A tyrosine in a loop of the target, a DUF3997 domain-containing protein from an unclassified Cellvibrio, is the landmark of this binding site. Near it are an isoleucine, a lysine, an aspartate and a stretch of beta strands. The binder is a nanobody, with three variable loops (CDR1 to CDR3) set on a framework. All structures and all verdicts on binding here come from computation rather than measurement.

Target sequence: MKRVLLLFFAFFLSGCDSGTEWRDGKYEVIWIDTPGLSLNLNVGDGASVERVPPNVVAVGGNSHYIVVKQSNIKSKEIAYFYLEKEKDNIYKNANEIMKGPLSEAKFIELSRRLGLPKFTKEFHY

Starting nanobody: QVQLVESGGGLVQAGDSLRLSCAASGLTLSRAYVGWFRQAPGREREFVASILRSGSTDYGTDSVKGRFAISRDNAKNTMYLQMNSLKPEDTAVYYCAALEVDSPTNSYTYWGQGTQVTVSS

Computed backbone of the complex, before any changes:
Amino acid sequence: MKRVLLLFFAFFLSGCDSGTEWRDGKYEVIWIDTPGLSLNLNVGDGASVERVPPNVVAVGGNSHYIVVKQSNIKSKEIAYFYLEKEKDNIYKNANEIMKGPLSEAKFIELSRRLGLPKFTKEFHY
Amino acid sequence: QVQLVESGGGLVQAGDSLRLSCAASGLTLSRAYVGWFRQAPGREREFVASILRSGSTDYGTDSVKGRFAISRDNAKNTMYLQMNSLKPEDTAVYYCAALEVDSPTNSYTYWGQGTQVTVSS
């Protein structure tokens, strides 16, 4: 309901309303602008850069990885992503770091091979 | 157009100090997220140091803690990396980077061409 007000202001201005639904260090699942949650990397001084666009429906992390389950806003297609924390930094683009979009089958295969973390937070929006 | 130009690299002995410079044109460094990276042969590019718009600093690995210091001169639109107590393992090409963030979905990183630092034992 309050998400319509966030569409009026980008994250450039103070007074923009947003919420953090999950955090792992500098990684945050937040709501901004439009309906839906995104995975972002906090870059400091009140700014962040997007890693996975809306709509994030589940997330998890361990010391090495972040994993994300995403439902495409329009098609509702499910996609999976992961990233390796130690290879990431604020100067890299999302396409340099994020692995995905992956099918469920491919994600399960990679999860077993790499030891990816379980999803520990689900979002019901 | 944005350009970042590194200078100050060279060949030095272990234990020496060296100061790298990154001069910017087409971009105001005090309004960007700026940092130094390095890449040794056969290795991935490694984060060294950054300085936020607020002036807050961050440093990468334990190998640089207490030896390197990042700073910025706003009047000269130039960023510096002071490197003290240099070791052969610091041998790398050093890159300046600057991130502009308009929004979470609209950001861009500029890179310099790099300057070589070689530390002999």

Residues are numbered sequentially along each chain, not by an antibody scheme, and the landmark tyrosine is target Y91. Each design adds one mutation to the current lead, the best design so far, and is compared with it.

We begin with Y33N in CDR1. Binder Y33 rests against target V43, G44 and I90 and hydrogen-bonds to the G44 backbone, while its own backbone bonds to Y91. Predicted affinity decreases sharply. The variant cannot be placed reliably on the target, so there are no new contacts to inspect, but asparagine is probably too small and polar to cover the surface the ring covered.

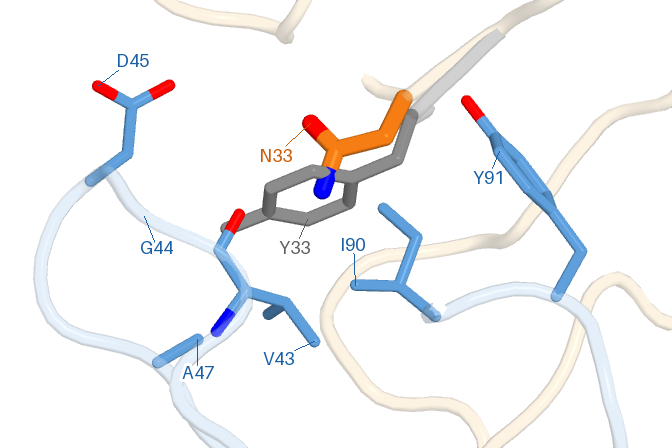
Y33N laid onto the earlier pose, with the old side chain gray, the new one orange, and target residues including V43, G44, I90 and Y91 blue. These views use one predicted model apiece and draw its polar contacts as dashes; the discussion ignores those that don't recur across predictions.

D58R reverses a charge in CDR2, where the aspartate forms a salt bridge with target K26. This mutation is predicted to be severely damaging. No dependable binding arrangement emerges, plausibly because an attraction has become a repulsion between positive side chains.

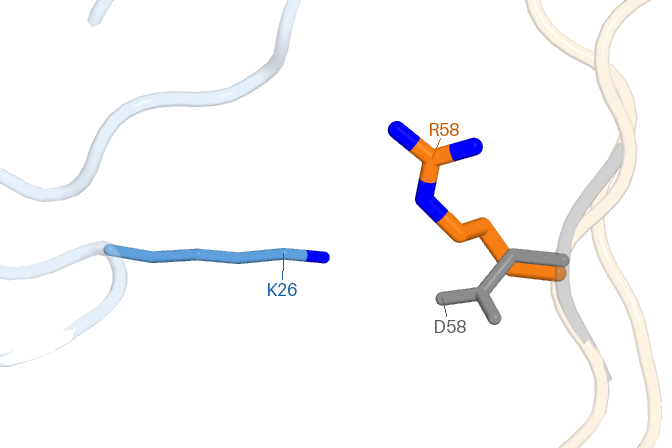
D58R overlaid on the earlier pose, beside target K26.

S50G removes a CDR2 side chain that only grazes target Y91. Predicted binding is stronger, and this design becomes the current lead. G50 also has little contact with Y91, but binder F47 in the framework now lies against the ring. Meanwhile, binder A97 and the Y33 backbone lose their contacts with Y91, and the D58 salt bridge drops out. Removing the serine may give Y91 room to settle against the framework.

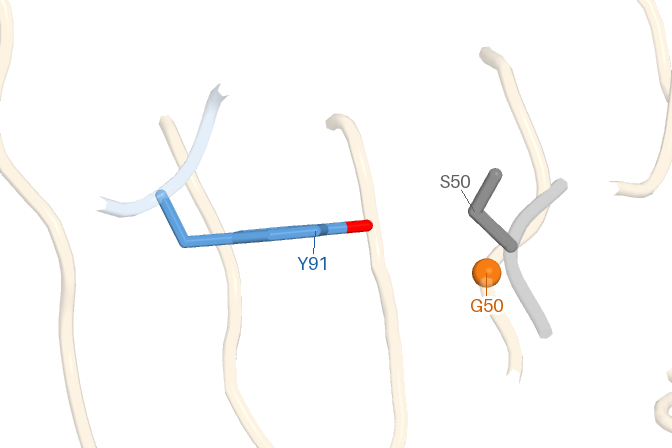
S50G next to target Y91.

With G50 in place, L99I alters a CDR3 leucine that presses on target I90 and Y91. By the model, the variant is far less likely to bind, and its position on the target is uncertain. Isoleucine is as large and greasy as leucine but branches closer to the backbone, so the trouble is probably one of shape.

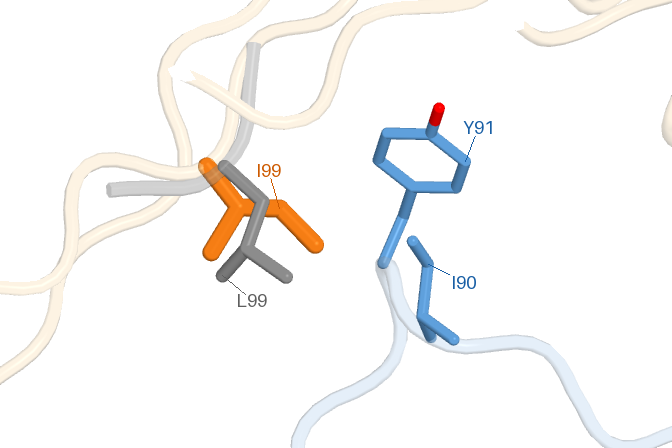
L99I superimposed on the earlier pose, with target I90 and Y91.

Further along CDR3, P104S replaces a proline that touches target S48 and makes a backbone-to-backbone hydrogen bond with E50. Predicted binding is much weaker, with no trustworthy complex to examine. Serine has the backbone atoms to make the same bond, which suggests that proline contributes something else, perhaps stiffness that holds the loop against the target strand.

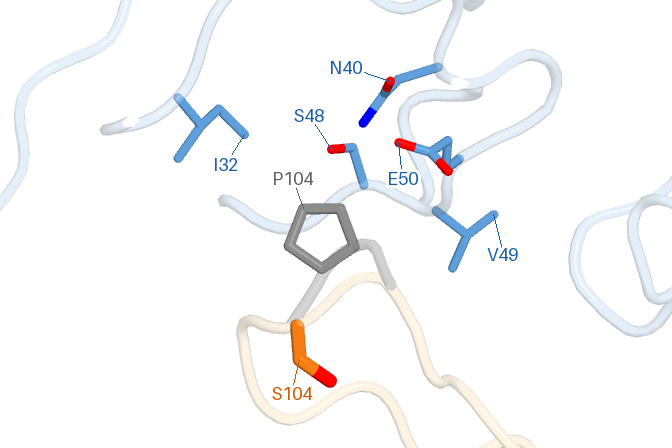
P104S placed on the earlier pose, near target I32, N40, S48, V49 and E50.

S107I puts a larger, hydrophobic side chain at a CDR3 position that only brushes target V49. Predicted affinity decreases steeply. The model finds no convincing placement, so contacts cannot explain the result. The isoleucine might crowd the strand or disturb the shape of the loop.

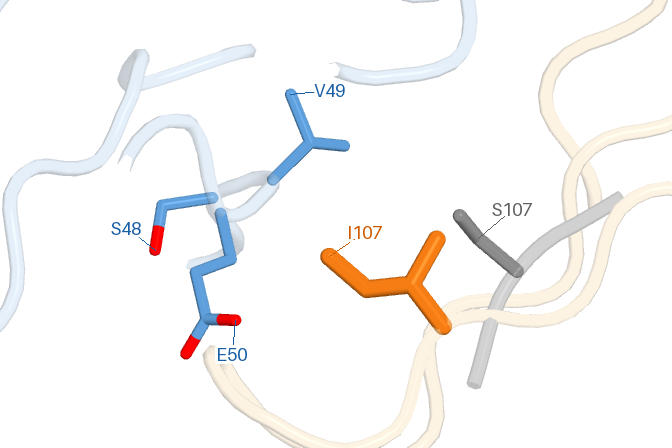
S107I with target S48, V49 and E50.

G35T adds a side chain to a CDR1 glycine whose backbone hydrogen-bonds to target Y91. The mutation is predicted to be highly damaging, and the binding geometry is left unresolved. A reasonable inference is that the branched threonine takes up space that Y91 needs.

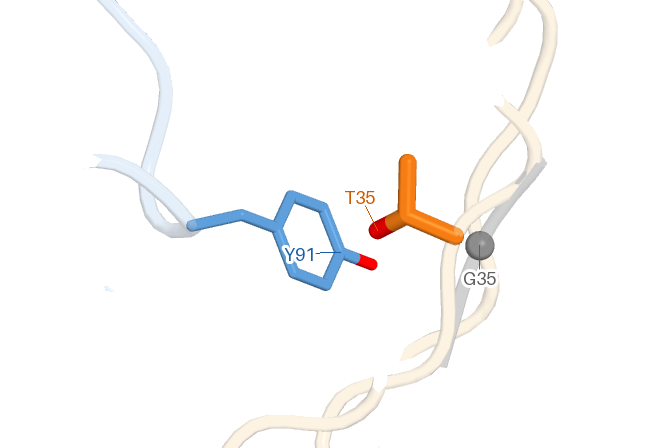
G35T laid onto the earlier pose, beside target Y91.

Y33F removes just the hydroxyl from binder Y33, which in the current lead contacts target V43, G44 and I90 and bonds to the G44 backbone. Predicted binding is weaker. Phenylalanine keeps the packing and extends it to target D45 and A47, but cannot make the hydrogen bond. Read alongside the larger loss with asparagine, this suggests that ring and hydroxyl both contribute.

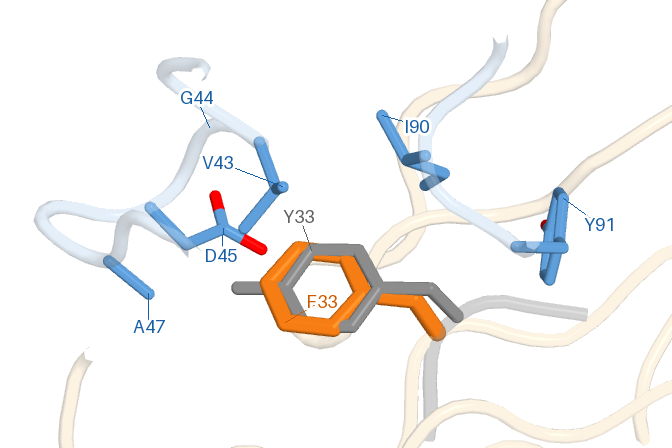
Y33F among target V43, G44, D45, A47, I90 and Y91.

In CDR2, L52T exchanges a leucine that lightly touches target V43, G44 and D45 for a smaller, polar residue. Predicted affinity increases, so the current lead now carries S50G and L52T. The threonine hydrogen-bonds to D45, an aspartate that binder R53 and S54 also engage. A hydroxyl likely suits this charged neighbor better than a loosely placed hydrocarbon does.

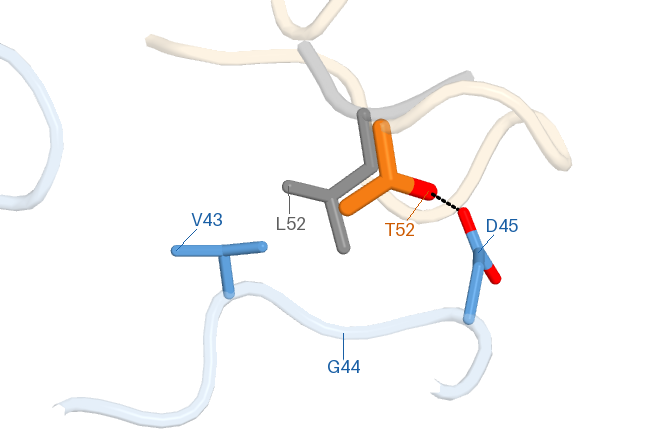
L52T facing target V43, G44 and D45.

T52Y then replaces that threonine, the partner of target D45, with a hydroxyl on a long aromatic side chain. The model rates this design much less likely to bind. Y52 bonds to target K26 and leans on V43, and binder R53 gains a salt bridge with D45. However, D45 loses hydrogen bonds from position 52, the R53 backbone and the S54 side chain, and binder Y33 loses its packing against G44. The bulky ring seems to disrupt a polar network worth more than the new contacts.

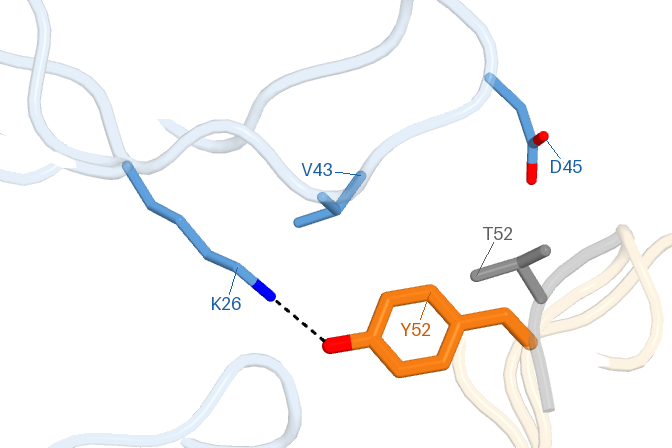
T52Y with target K26, V43 and D45.

T109Q lengthens a CDR3 residue that both sits against target Y91 and hydrogen-bonds to its backbone. There is a large decrease in predicted affinity. Glutamine keeps the bond and adds another to target N93, but gives up the packing. Binder G35 also loses its bond to Y91, V101 leaves target V49, and T105 shifts from target E50 to I32. The compact threonine probably fits beside Y91 in a way that keeps the rest of CDR3 seated.

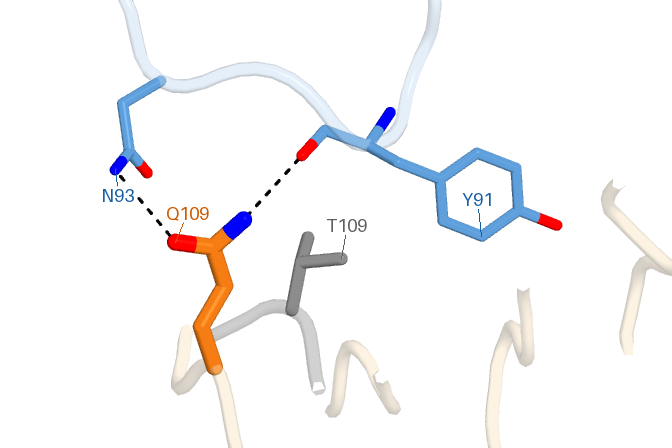
T109Q alongside target Y91 and N93.

G50A adds a methyl group to binder G50, which is scarcely in contact with target Y91. This is predicted to be damaging. Alanine makes the same marginal contact, but binder F47 no longer lies against Y91. Both serine and alanine thus fare worse than glycine and lack the F47 contact, supporting the idea that this position serves best by leaving room.

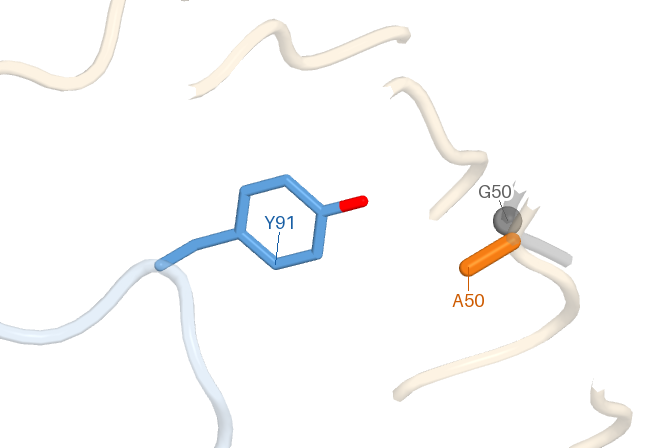
G50A near target Y91.

In CDR1, V34P substitutes proline for a valine whose backbone hydrogen-bonds to target Y91. The mutation is predicted to be advantageous and joins S50G and L52T in the current lead. P34 keeps the bond, while neighboring G35 loses its own bond to Y91. The contacts do not account for the gain, though proline may hold the backbone in a shape suited to binding.

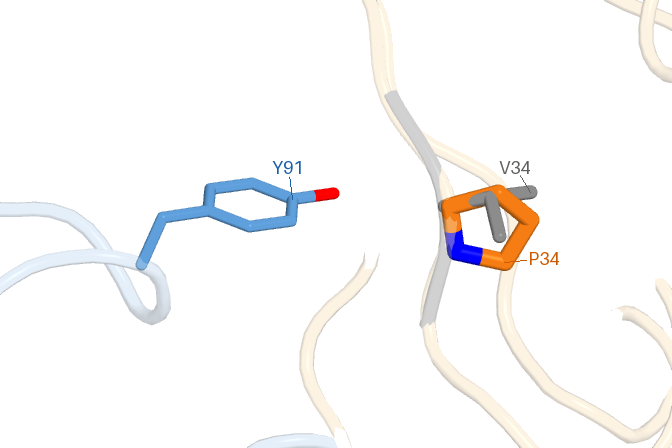
V34P beside target Y91.

Y108R changes a CDR3 tyrosine that has no consistent contact with the target. By the model, this design is more likely to bind, and R108 is carried forward in the current lead. The arginine finds no lasting partner on the target either, so the interface offers no explanation. An indirect effect on loop shape or overall charge is possible.

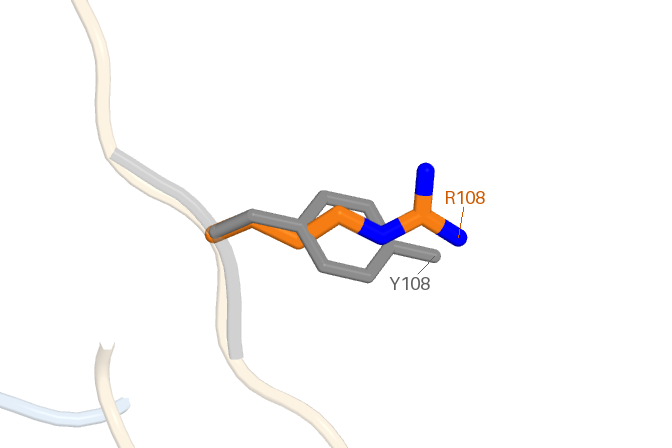
Y108R, with no target residue close enough to be drawn.

P104L places leucine where the binder's proline makes its backbone hydrogen bond with target E50. Predicted binding is far weaker. Leucine reaches target I32 and binder L99 picks up V49, but the backbone bond disappears. So do the contact of binder T105 with E50 and the salt bridge from D58 to target K26, which the current lead has regained. Since a small polar replacement and a larger hydrophobic one both fare badly, proline's constrained backbone is probably what matters.

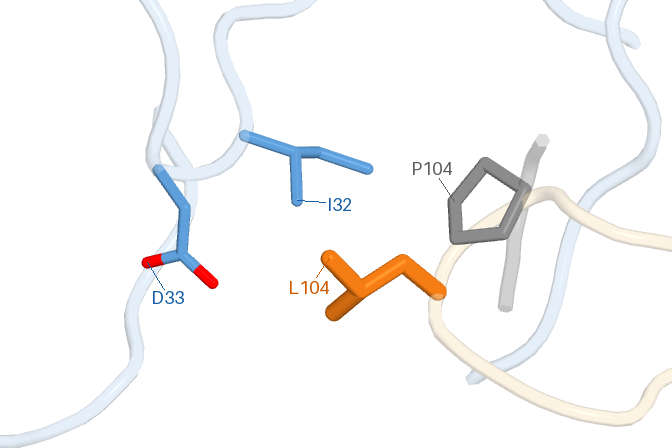
P104L with the old binder laid onto the new pose, near target I32 and D33.

L99I is now tried in a background that has acquired T52, P34 and R108, and in which the leucine contacts target V43, I90 and Y91. Predicted affinity decreases, though less drastically than before. Isoleucine retains I90 and Y91 but misses V43. Restored backbone bonds from binder Y33 and G35 to Y91, and a contact between P104 and target S48, do not make up the difference. In both backgrounds, leucine's shape appears to suit this hydrophobic patch better.

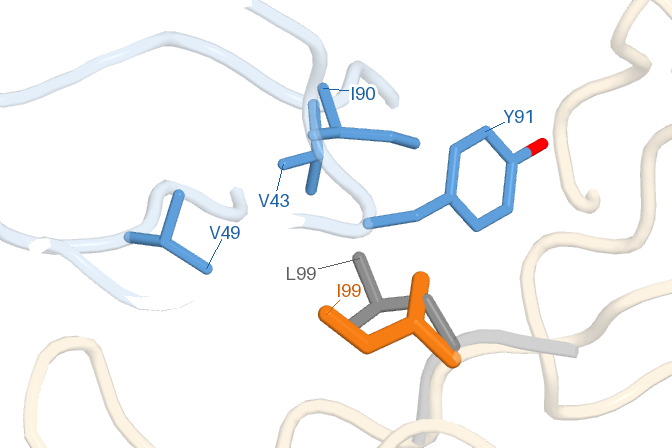
L99I among target V43, V49, I90 and Y91.

The best design overall combines S50G, L52T, V34P and Y108R. Its predicted binding is much stronger than that of the starting nanobody, and its interface is modelled with confidence.

Final sequence: QVQLVESGGGLVQAGDSLRLSCAASGLTLSRAYPGWFRQAPGREREFVAGITRSGSTDYGTDSVKGRFAISRDNAKNTMYLQMNSLKPEDTAVYYCAALEVDSPTNSRTYWGQGTQVTVSS

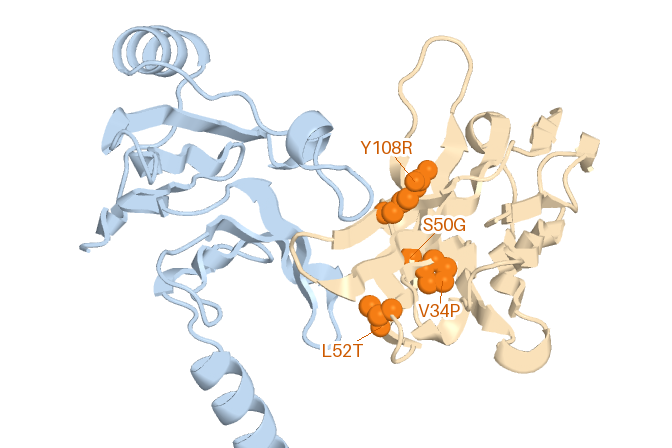
The whole final complex, with the target pale blue, the binder pale orange, and the side chains that differ from the start as orange spheres.

The predictions favor a binder that surrounds target Y91 without crowding it. Binder F37, F47, L99 and T109 supply the packing, while T109 and the backbone of residue 34 add hydrogen bonds. Glycine is preferred at 35 and 50, proline at 34 and compact threonine at 109. For the adjoining patch at target V43 and I90, the preferred residues are leucine at 99 and tyrosine at 33, whose hydroxyl reaches the G44 backbone.

Around the polar parts of the site, the predictions favor small hydroxyl-bearing residues, T52 and S54, working with R53 to hold target D45, and an acidic residue at 58 opposite K26. Proline at 104 is favored for the backbone pairing with target E50, and arginine over tyrosine at 108 for reasons the contacts do not reveal. The changes they weigh against are added bulk at 35, 50, 107 or 109, a large ring at 52, a positive charge at 58, branching near the backbone at 99, and loss of either the tyrosine at 33 or the proline at 104.